# A nanobody against a bacterial peptidase S24-like protein

The target is a bacterial peptidase S24-like protein, possibly one domain of a larger chain. Its site combines nonpolar strand residues with loops rich in acidic and polar side chains.

Target sequence: MIPYQVISEQSLSAGYGNGYTDEQETYTVYWDKDVRYDYAAEIEGNSMEPKFHSGDIALIRKTHVNDYDGCVCVIDDIANQRVYIKKIHIEDTHVRLESLNKDTYDNGELIYPDILLENTENLRLIGKVIDSFKPIEIK

Starting binder, a 115-residue nanobody: QVQLQESGGGLVQAGGSLRLSCAVSGITFSDANMYWYRQAPGKQRELVAIIFIGDIPLYADSAKGRFTISRDNTKNTVYLQMDNLKPEDTAVYYCNAQNIGGSYWGQGTQVTVSS

A model of the two together, with the target as the first chain:
């Protein structure tokens, strides 16, 4: 059983403008694999199904030398105090955030359409998702 | 008053290198995402690279493996190191800063890559 420190929803909602630090409030979950990570956060919602499930823990790495285009990333929307998990793309005139869940309404429109951003004023890229898991309950 | 001042452009032979700089004043630089765009004559302006708050970079396909974006918050400056330049890189390069207060543009610096 390996402990993982998950950034609490309250700390995420507080909208830390200068990034996540070791001082953020965390809670502990357990998994049986040992994976190197910088941050851990709970996945909320279904927009990244089937790969990522609501309630699962995402493991995040931050590297300054890697290009993040085409990666699944954790994105902090500081102005709205929301954290997203999306696949990020840089395109000719905009940034595109892709949801992996391609489920549609009856009329064929995507339930989780891509988000096109011509401005990223209040977004911060926390890092790239390198793994995810369903936490082990300890009884 | 917000000012973005690009420098470092010029004429260079194919295969050469240039380092663009953009000095920023009038906003809190550390709270801004920083962008490099470029625009060739007769073409739409296109994204080249972004460096987000937290120093995480994102590169367009045209820049991958050749260009490096970086920032120095102590100097309020963003950089674009351009290596292995090609004639297709000829354009006016624009610095852009975006924060909660808005989007702010520099005047551009000309980069010309001769064959």
């Amino acid at each position: 059983m390996i402990p993982y420190q998950v950034i609490s929803e309250q700390s995420l909602s507080a909208g830390y403008g200068n990034g996540y630090t070791d001082e953020q409030e965390t809670y502990t979950v357990y998994w049986d694999k040992d994976v190197r990570y910088d941050y851990a956060a709970e996945i909320e919602g279904n927009s990244m199904e089937p790969k990522f499930h609501s309630g699962d823990i995402a493991l995040i790495r931050k590297t300054h030398v890697n290009d993040y285009d085409g990666c699944v990333c954790v994105i902090d929307d500081i102005a709205n105090q929301r954290v997203y998990i999306k696949k990020i793309h840089i395109e000719d005139t905009h940034v595109r955030l892709e949801s992996l869940n391609k489920d549609t309404y009856d009329n064929g429109e995507l339930i989780y359409p891509d988000i096109l951003l011509e401005n990223t004023e209040n977004l911060r890229l926390i890092g790239k998702v390198i793994d995810s898991f369903k936490p082990i309950e300890i009884k | 008053q917000v000012q973005l001042q690009e420098s470092g452009g010029g004429l260079v032979q194919a295969g050469g290198s240039l380092r663009l700089s953009c000095a920023v004043s009038g906003i809190t630089f550390s709270d801004a995402n920083m962008y490099w765009y470029r625009q060739a004559p007769g073409k739409q302006r296109e994204l080249v690279a972004i460096i987000f708050i937290g120093d995480i970079p994102l590169y367009a396909d045209s820049a991958k493996g050749r260009f490096t974006i970086s920032r120095d918050n102590t100097k309020n400056t963003v950089y674009l190191q351009m290596d292995n330049l090609k004639p297709e890189d000829t354009a006016v390069y624009y610095c852009n800063a975006q924060n909660i207060g808005g989007s702010y543009w520099g005047q551009g610096t000309q980069v010309t890559v001769s064959s």

Every structure and binding outcome here comes from computation, not experiment. Numbering is sequential along each chain rather than following an antibody scheme. Each trial mutates the parent, meaning the best design so far.

## Trial 1: L to V at position 58, Y to F at position 59, I to F at position 100

In the binder's CDR2, L58 lies against target Y68, D69, I88 and I90, and Y59 makes a backbone hydrogen bond to target D67. In CDR3, I100 touches target N122. Is the predicted effect on affinity positive, negative or null?

Strongly negative. No reliable pose emerges. The shorter valine may underfill a nonpolar patch, but the three mutations cannot be separated.

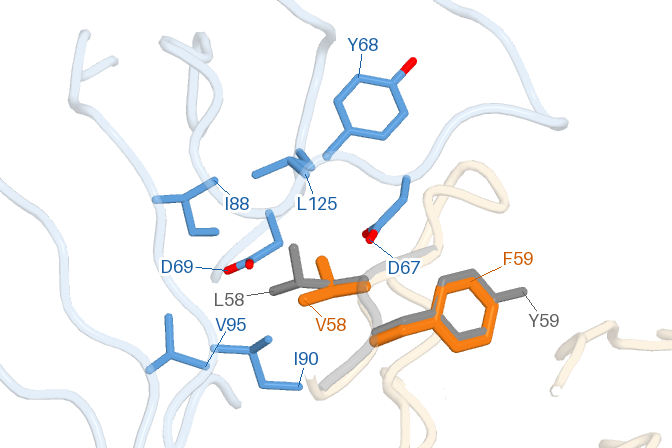
L to V at position 58 and Y to F at position 59, overlaid on the parent's pose near target D67, Y68 and I90, with old side chains gray, new ones orange and target residues blue. Dashes in these pictures mark polar contacts in a single prediction; the discussion ignores those that don't recur across predictions.

## Trial 2: I to R at position 100

Binder I100 rests against target N122. Should we expect arginine to boost binding?

Yes, a boost is predicted, and this becomes the parent. R100 only grazes target E121 and N122, while binder D31 gains a backbone hydrogen bond to target R124. A positive charge plausibly suits this acidic loop, although no salt bridge appears in this model.

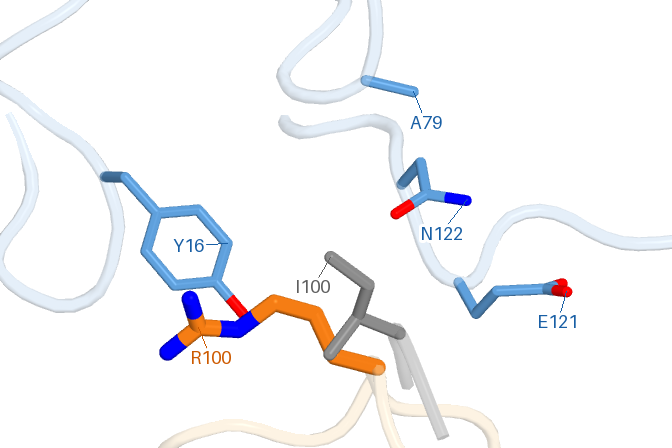
I to R at position 100, near target E121 and N122.

## Trial 3: N to L at position 33, N to T at position 99

Binder N33, in CDR1, hydrogen-bonds to target T120 and the backbones of T120 and L123. N99, in CDR3, brushes target E121. Should we prioritize making this variant?

No, predicted binding falls sharply, with no dependable pose. Leucine cannot form asparagine's side-chain hydrogen bonds, though either mutation could be responsible.

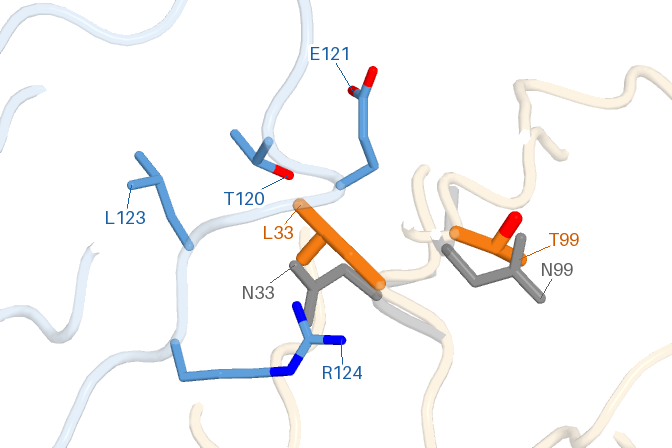
N to L at position 33 and N to T at position 99, overlaid on the parent's pose near target T120, E121 and L123.

## Trial 4: Y to R at position 59, Q to R at position 98

Binder Y59 contacts target D67. Binder Q98 lies against target N119 and E121 and hydrogen-bonds to the T120 backbone. Would you keep this variant or drop it?

Drop it; modelled binding suffers badly and the pose is uncertain. Nearby acidic residues evidently do not guarantee that arginines will fit.

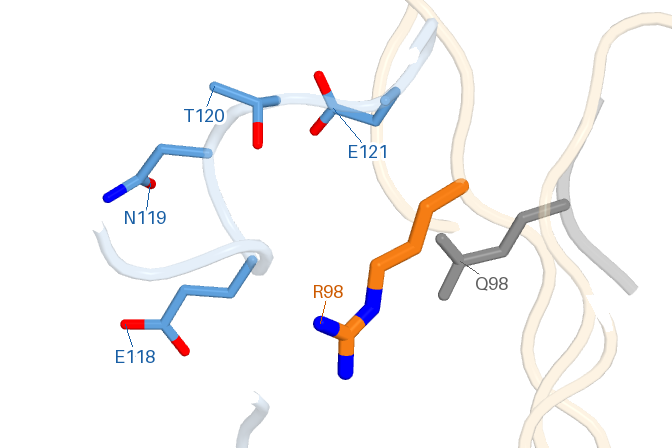
Q to R at position 98, near target N119, T120 and E121.

## Trial 5: N to T at position 99

Binder N99 has only slight contact with target E121. With threonine here, should the binder improve?

No, expect a large decline. T99 still brushes E121, so the contacts offer no explanation. Branching next to the backbone might alter the shape of CDR3.

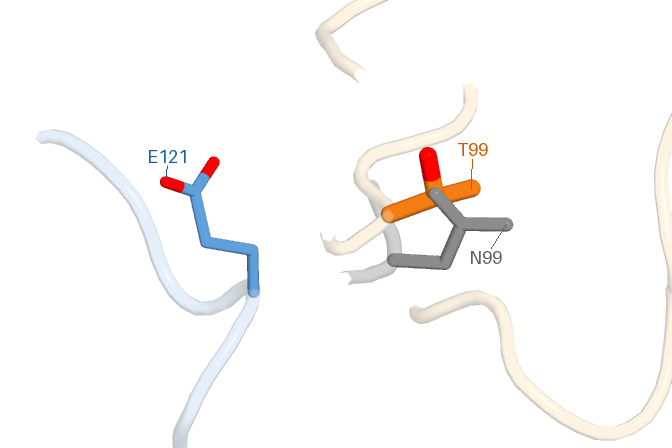
N to T at position 99, beside target E121.

## Trial 6: D to S at position 31

Binder D31, in CDR1, makes a backbone hydrogen bond to target R124. Does serine cost anything in binding?

Yes, some predicted binding is lost. S31 has no lasting target contact, and binder L47 loses touch with target T93 and H94. Serine has the same backbone, so the effect may be indirect, through loop positioning.

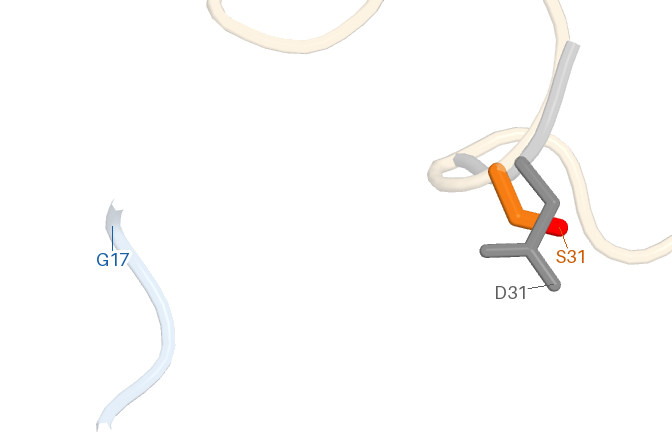
D to S at position 31, with target G17.

## Trial 7: I to Y at position 53, P to R at position 57, Y to D at position 59

In the binder's CDR2, I53 rests on target R124, P57 shares a backbone hydrogen bond with target Y68, and Y59 contacts target D67. Which way does predicted affinity move?

Steeply down, without a trustworthy pose. Losing proline may loosen the loop, and D59 could repel target D67, but neither is tested alone.

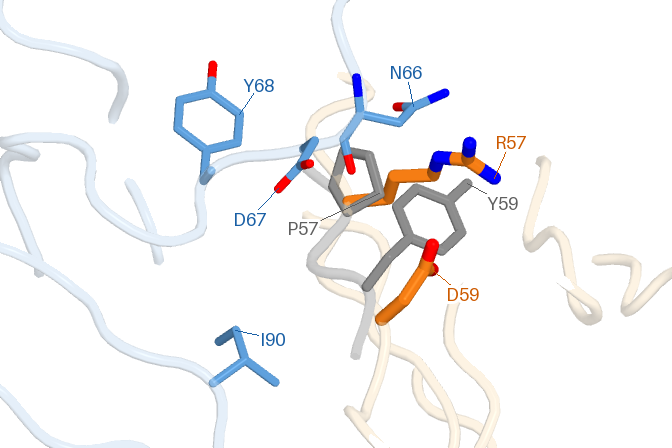
P to R at position 57 and Y to D at position 59, near target D67 and Y68.

## Trial 8: D to E at position 31, F to Y at position 52, R to I at position 100

Binder D31 bonds to target R124, F52 in CDR2 packs against target T120 and L125, and R100 grazes target E121 and N122. Is a boost in binding likely?

No, expect a large decline; the model finds no convincing pose. Restoring I100 undoes an earlier gain, and tyrosine's hydroxyl may sit poorly against nonpolar L125.

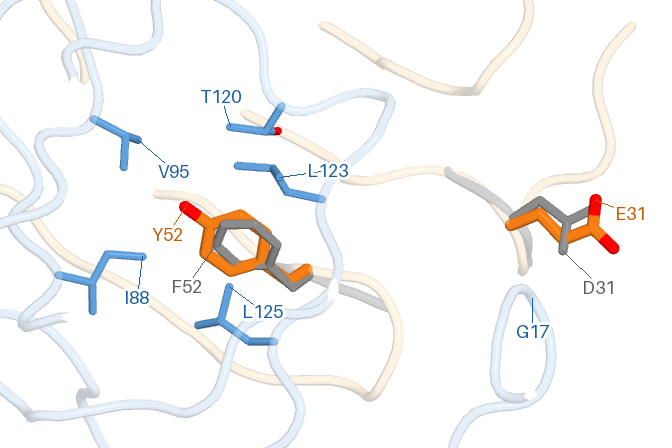
F to Y at position 52 and D to E at position 31, overlaid on the parent's pose with target G17, T120 and L125.

## Trial 9: N to F at position 33, R to Y at position 100

Binder N33 bonds to target T120 and L123, while R100 lies near target E121. Does this aromatic pair deserve priority?

No, computed binding drops heavily and no pose is secure. The pair removes both hydrogen-bonding groups and a positive charge, and the rings may be too bulky.

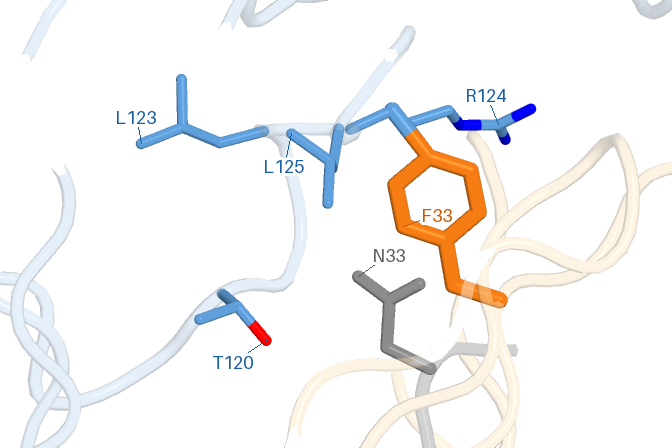
N to F at position 33, near target T120 and L123.

## Trial 10: N to D at position 33, I to G at position 53, R to I at position 100

Binder N33 bonds to target T120 and L123, I53 covers target R124, and R100 skims target E121. Keep this variant or drop it?

Drop it; predicted binding is far weaker, with no settled pose. Glycine removes a packing side chain, and the other mutations make the binder more negative beside an acidic loop. Each could contribute.

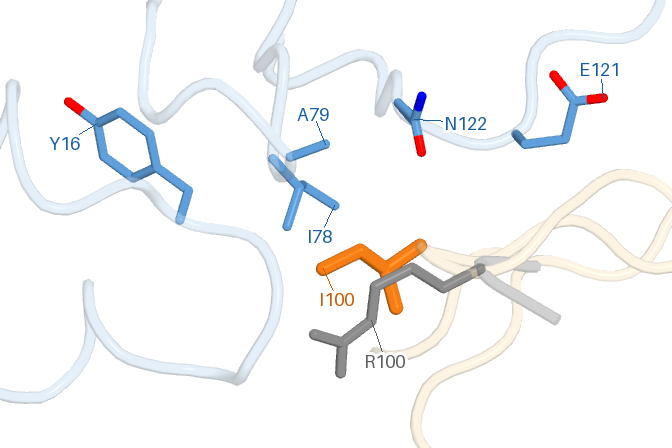
R to I at position 100, near target E121 and N122.

## Trial 11: N to D at position 33, N to T at position 99

Binder N33 bonds to target T120 and L123, and N99 brushes target E121. Should we expect improvement?

No, a large decline is predicted, and the pose is unreliable. T99 alone was already damaging, so this says little about D33.

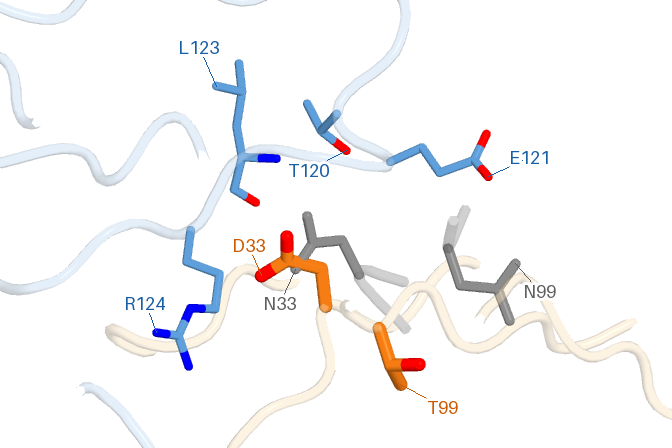
N to D at position 33 and N to T at position 99, near target T120, E121 and L123.

## Trial 12: N to L at position 33

Binder N33 hydrogen-bonds to target T120 and L123. Does leucine on its own cost any binding?

Yes, a great deal in the model, which yields no credible pose. This parent probably depends on those hydrogen bonds.

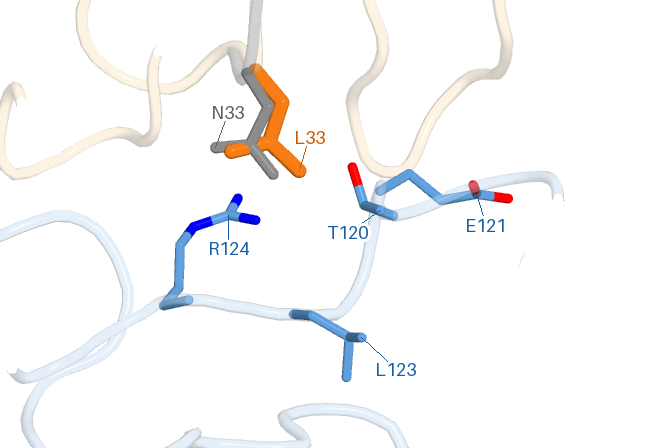
N to L at position 33, overlaid on the parent's pose near target T120 and L123.

## Trial 13: Y to W at position 35, G to D at position 101

Binder Y35, in CDR1, packs against and hydrogen-bonds to target T120. G101, in CDR3, makes no steady contact. Is the predicted effect positive, negative or null?

Positive, and both mutations pass into the new parent. W35 keeps both T120 interactions and also reaches target V95, while binder Q98 gains a hydrogen bond to T120 and D31 loses its bond to target R124. D101 stays out of contact. The larger ring is a plausible cause, though it is not isolated.

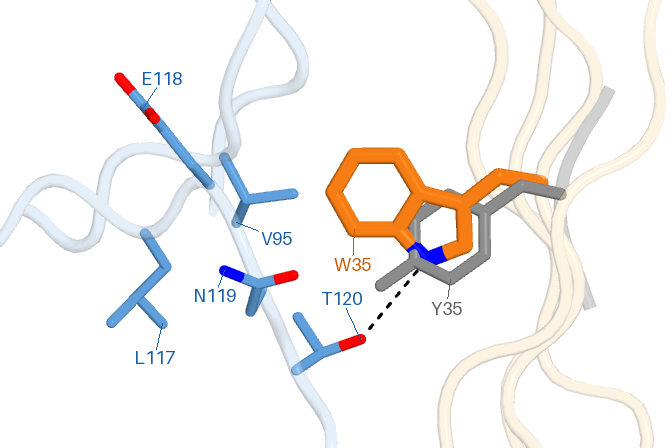
Y to W at position 35, near target V95 and T120.

## Trial 14: D to A at position 55, P to V at position 57, Y to R at position 59

In the binder's CDR2, D55 grazes target H64, while P57 and Y59 make backbone hydrogen bonds to target Y68 and D67, respectively. Should we expect tighter binding?

No, expect much weaker binding. A55 loses contact, V57 and R59 only skim the target, and binder K64 loses its salt bridge to D67. With both backbone bonds gone too, this edge of the interface seems to loosen.

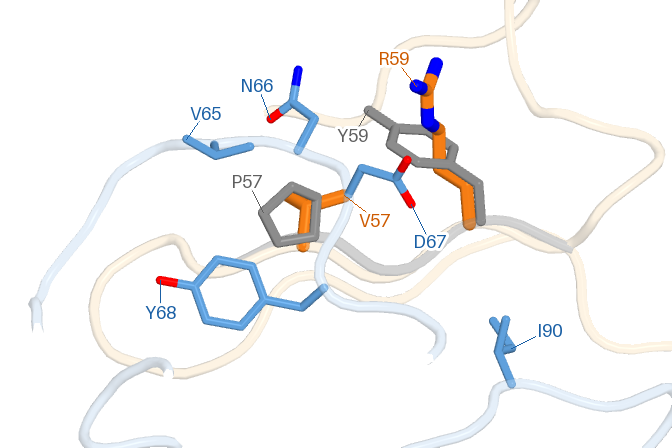
P to V at position 57 and Y to R at position 59, near target D67 and Y68.

## Trial 15: N to L at position 33

In the parent carrying W35, binder N33 still bonds to target T120 and L123. Should we prioritize leucine here?

No, predicted binding falls sharply. L33 makes only glancing contact with L123, and binder W35 loses its hold on T120. Hydrogen bonds appear to be surrendered with little packing in return.

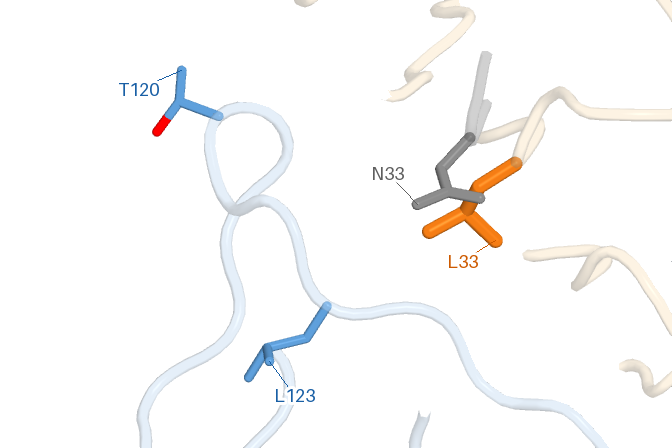
N to L at position 33, beside target T120 and L123.

## Trial 16: N to L at position 33, I to M at position 50, D to G at position 55

Binder N33 bonds to target T120 and L123. In CDR2, I50 packs against target I90 and D55 grazes target H64. Would you keep this variant?

Keep it; predicted binding improves, making it the parent. L33 packs against target E121 and L123, M50 brushes target V95, and G55 has no steady contact. Binder W35 trades target T120 for L117, and D31 gains a backbone hydrogen bond with target N122.

Leucine alone hurt this same parent, so M50, G55 or both must change the outcome, perhaps by letting the interface settle into a different packing arrangement.

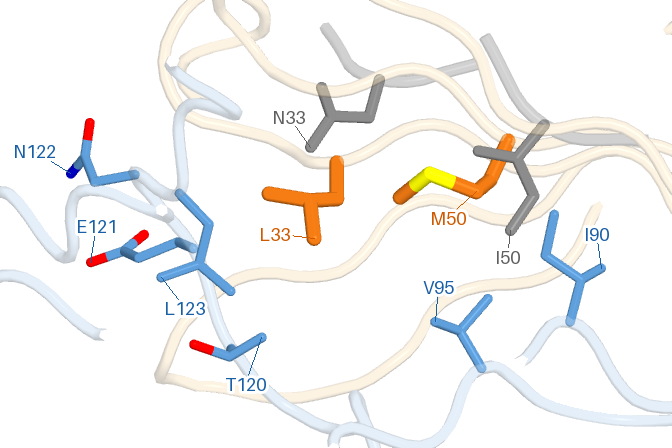
N to L at position 33 and I to M at position 50, near target V95, E121 and L123.

## Trial 17: L to D at position 33

Binder L33 packs against target E121 and L123. With aspartate here, should the binder improve?

No, expect a large decline, with no dependable pose. Aspartate likely forfeits nonpolar packing and puts a negative charge beside E121.

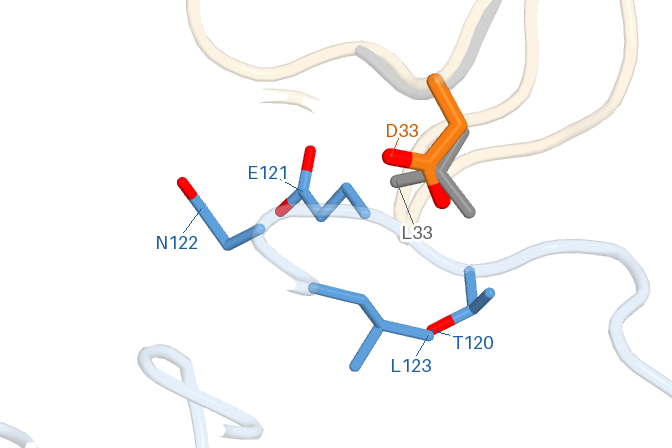
L to D at position 33, overlaid on the parent's pose near target E121 and L123.

## What this target wants from a binder

The best design comes from trial 16. It carries L33, W35, M50, G55, R100 and D101, has a confidently modelled interface, and is predicted to bind far better than the starting nanobody.

Final sequence: QVQLQESGGGLVQAGGSLRLSCAVSGITFSDALMWWYRQAPGKQRELVAMIFIGGIPLYADSAKGRFTISRDNTKNTVYLQMDNLKPEDTAVYYCNAQNRDGSYWGQGTQVTVSS

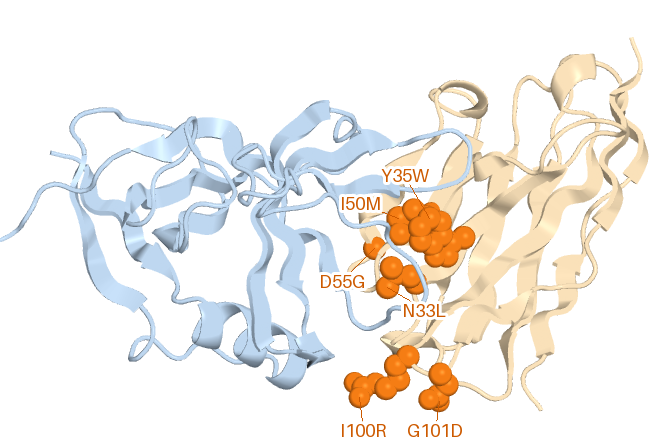
The final complex, with the target pale blue, the binder pale orange and side chains that differ from the start as orange spheres.

The predictions favor a nonpolar center. Binder W35 covers target V95 and L117, F52 and I53 lie along target L123 and R124, and I56 and L58 meet target Y68, with L58 also reaching I90 and V95. Backbone hydrogen bonds from binder D31, L47 and I53 to target N122, D92 and L123, respectively, secure this packing.

Beside the acidic loop, they favor a polar, positive CDR3: binder Q98 bonds to the target N119 backbone, N99 touches target E121, and R100 now forms a salt bridge with it. Position 33 depends on context, favoring asparagine with I50 and D55, but working as leucine alongside M50 and G55.

The predictions argue against D33, T99, S31, a return to I100, and L33 without its partners. Every variant altering P57 or Y59 also fares much worse, although those mutations are only tried in combination.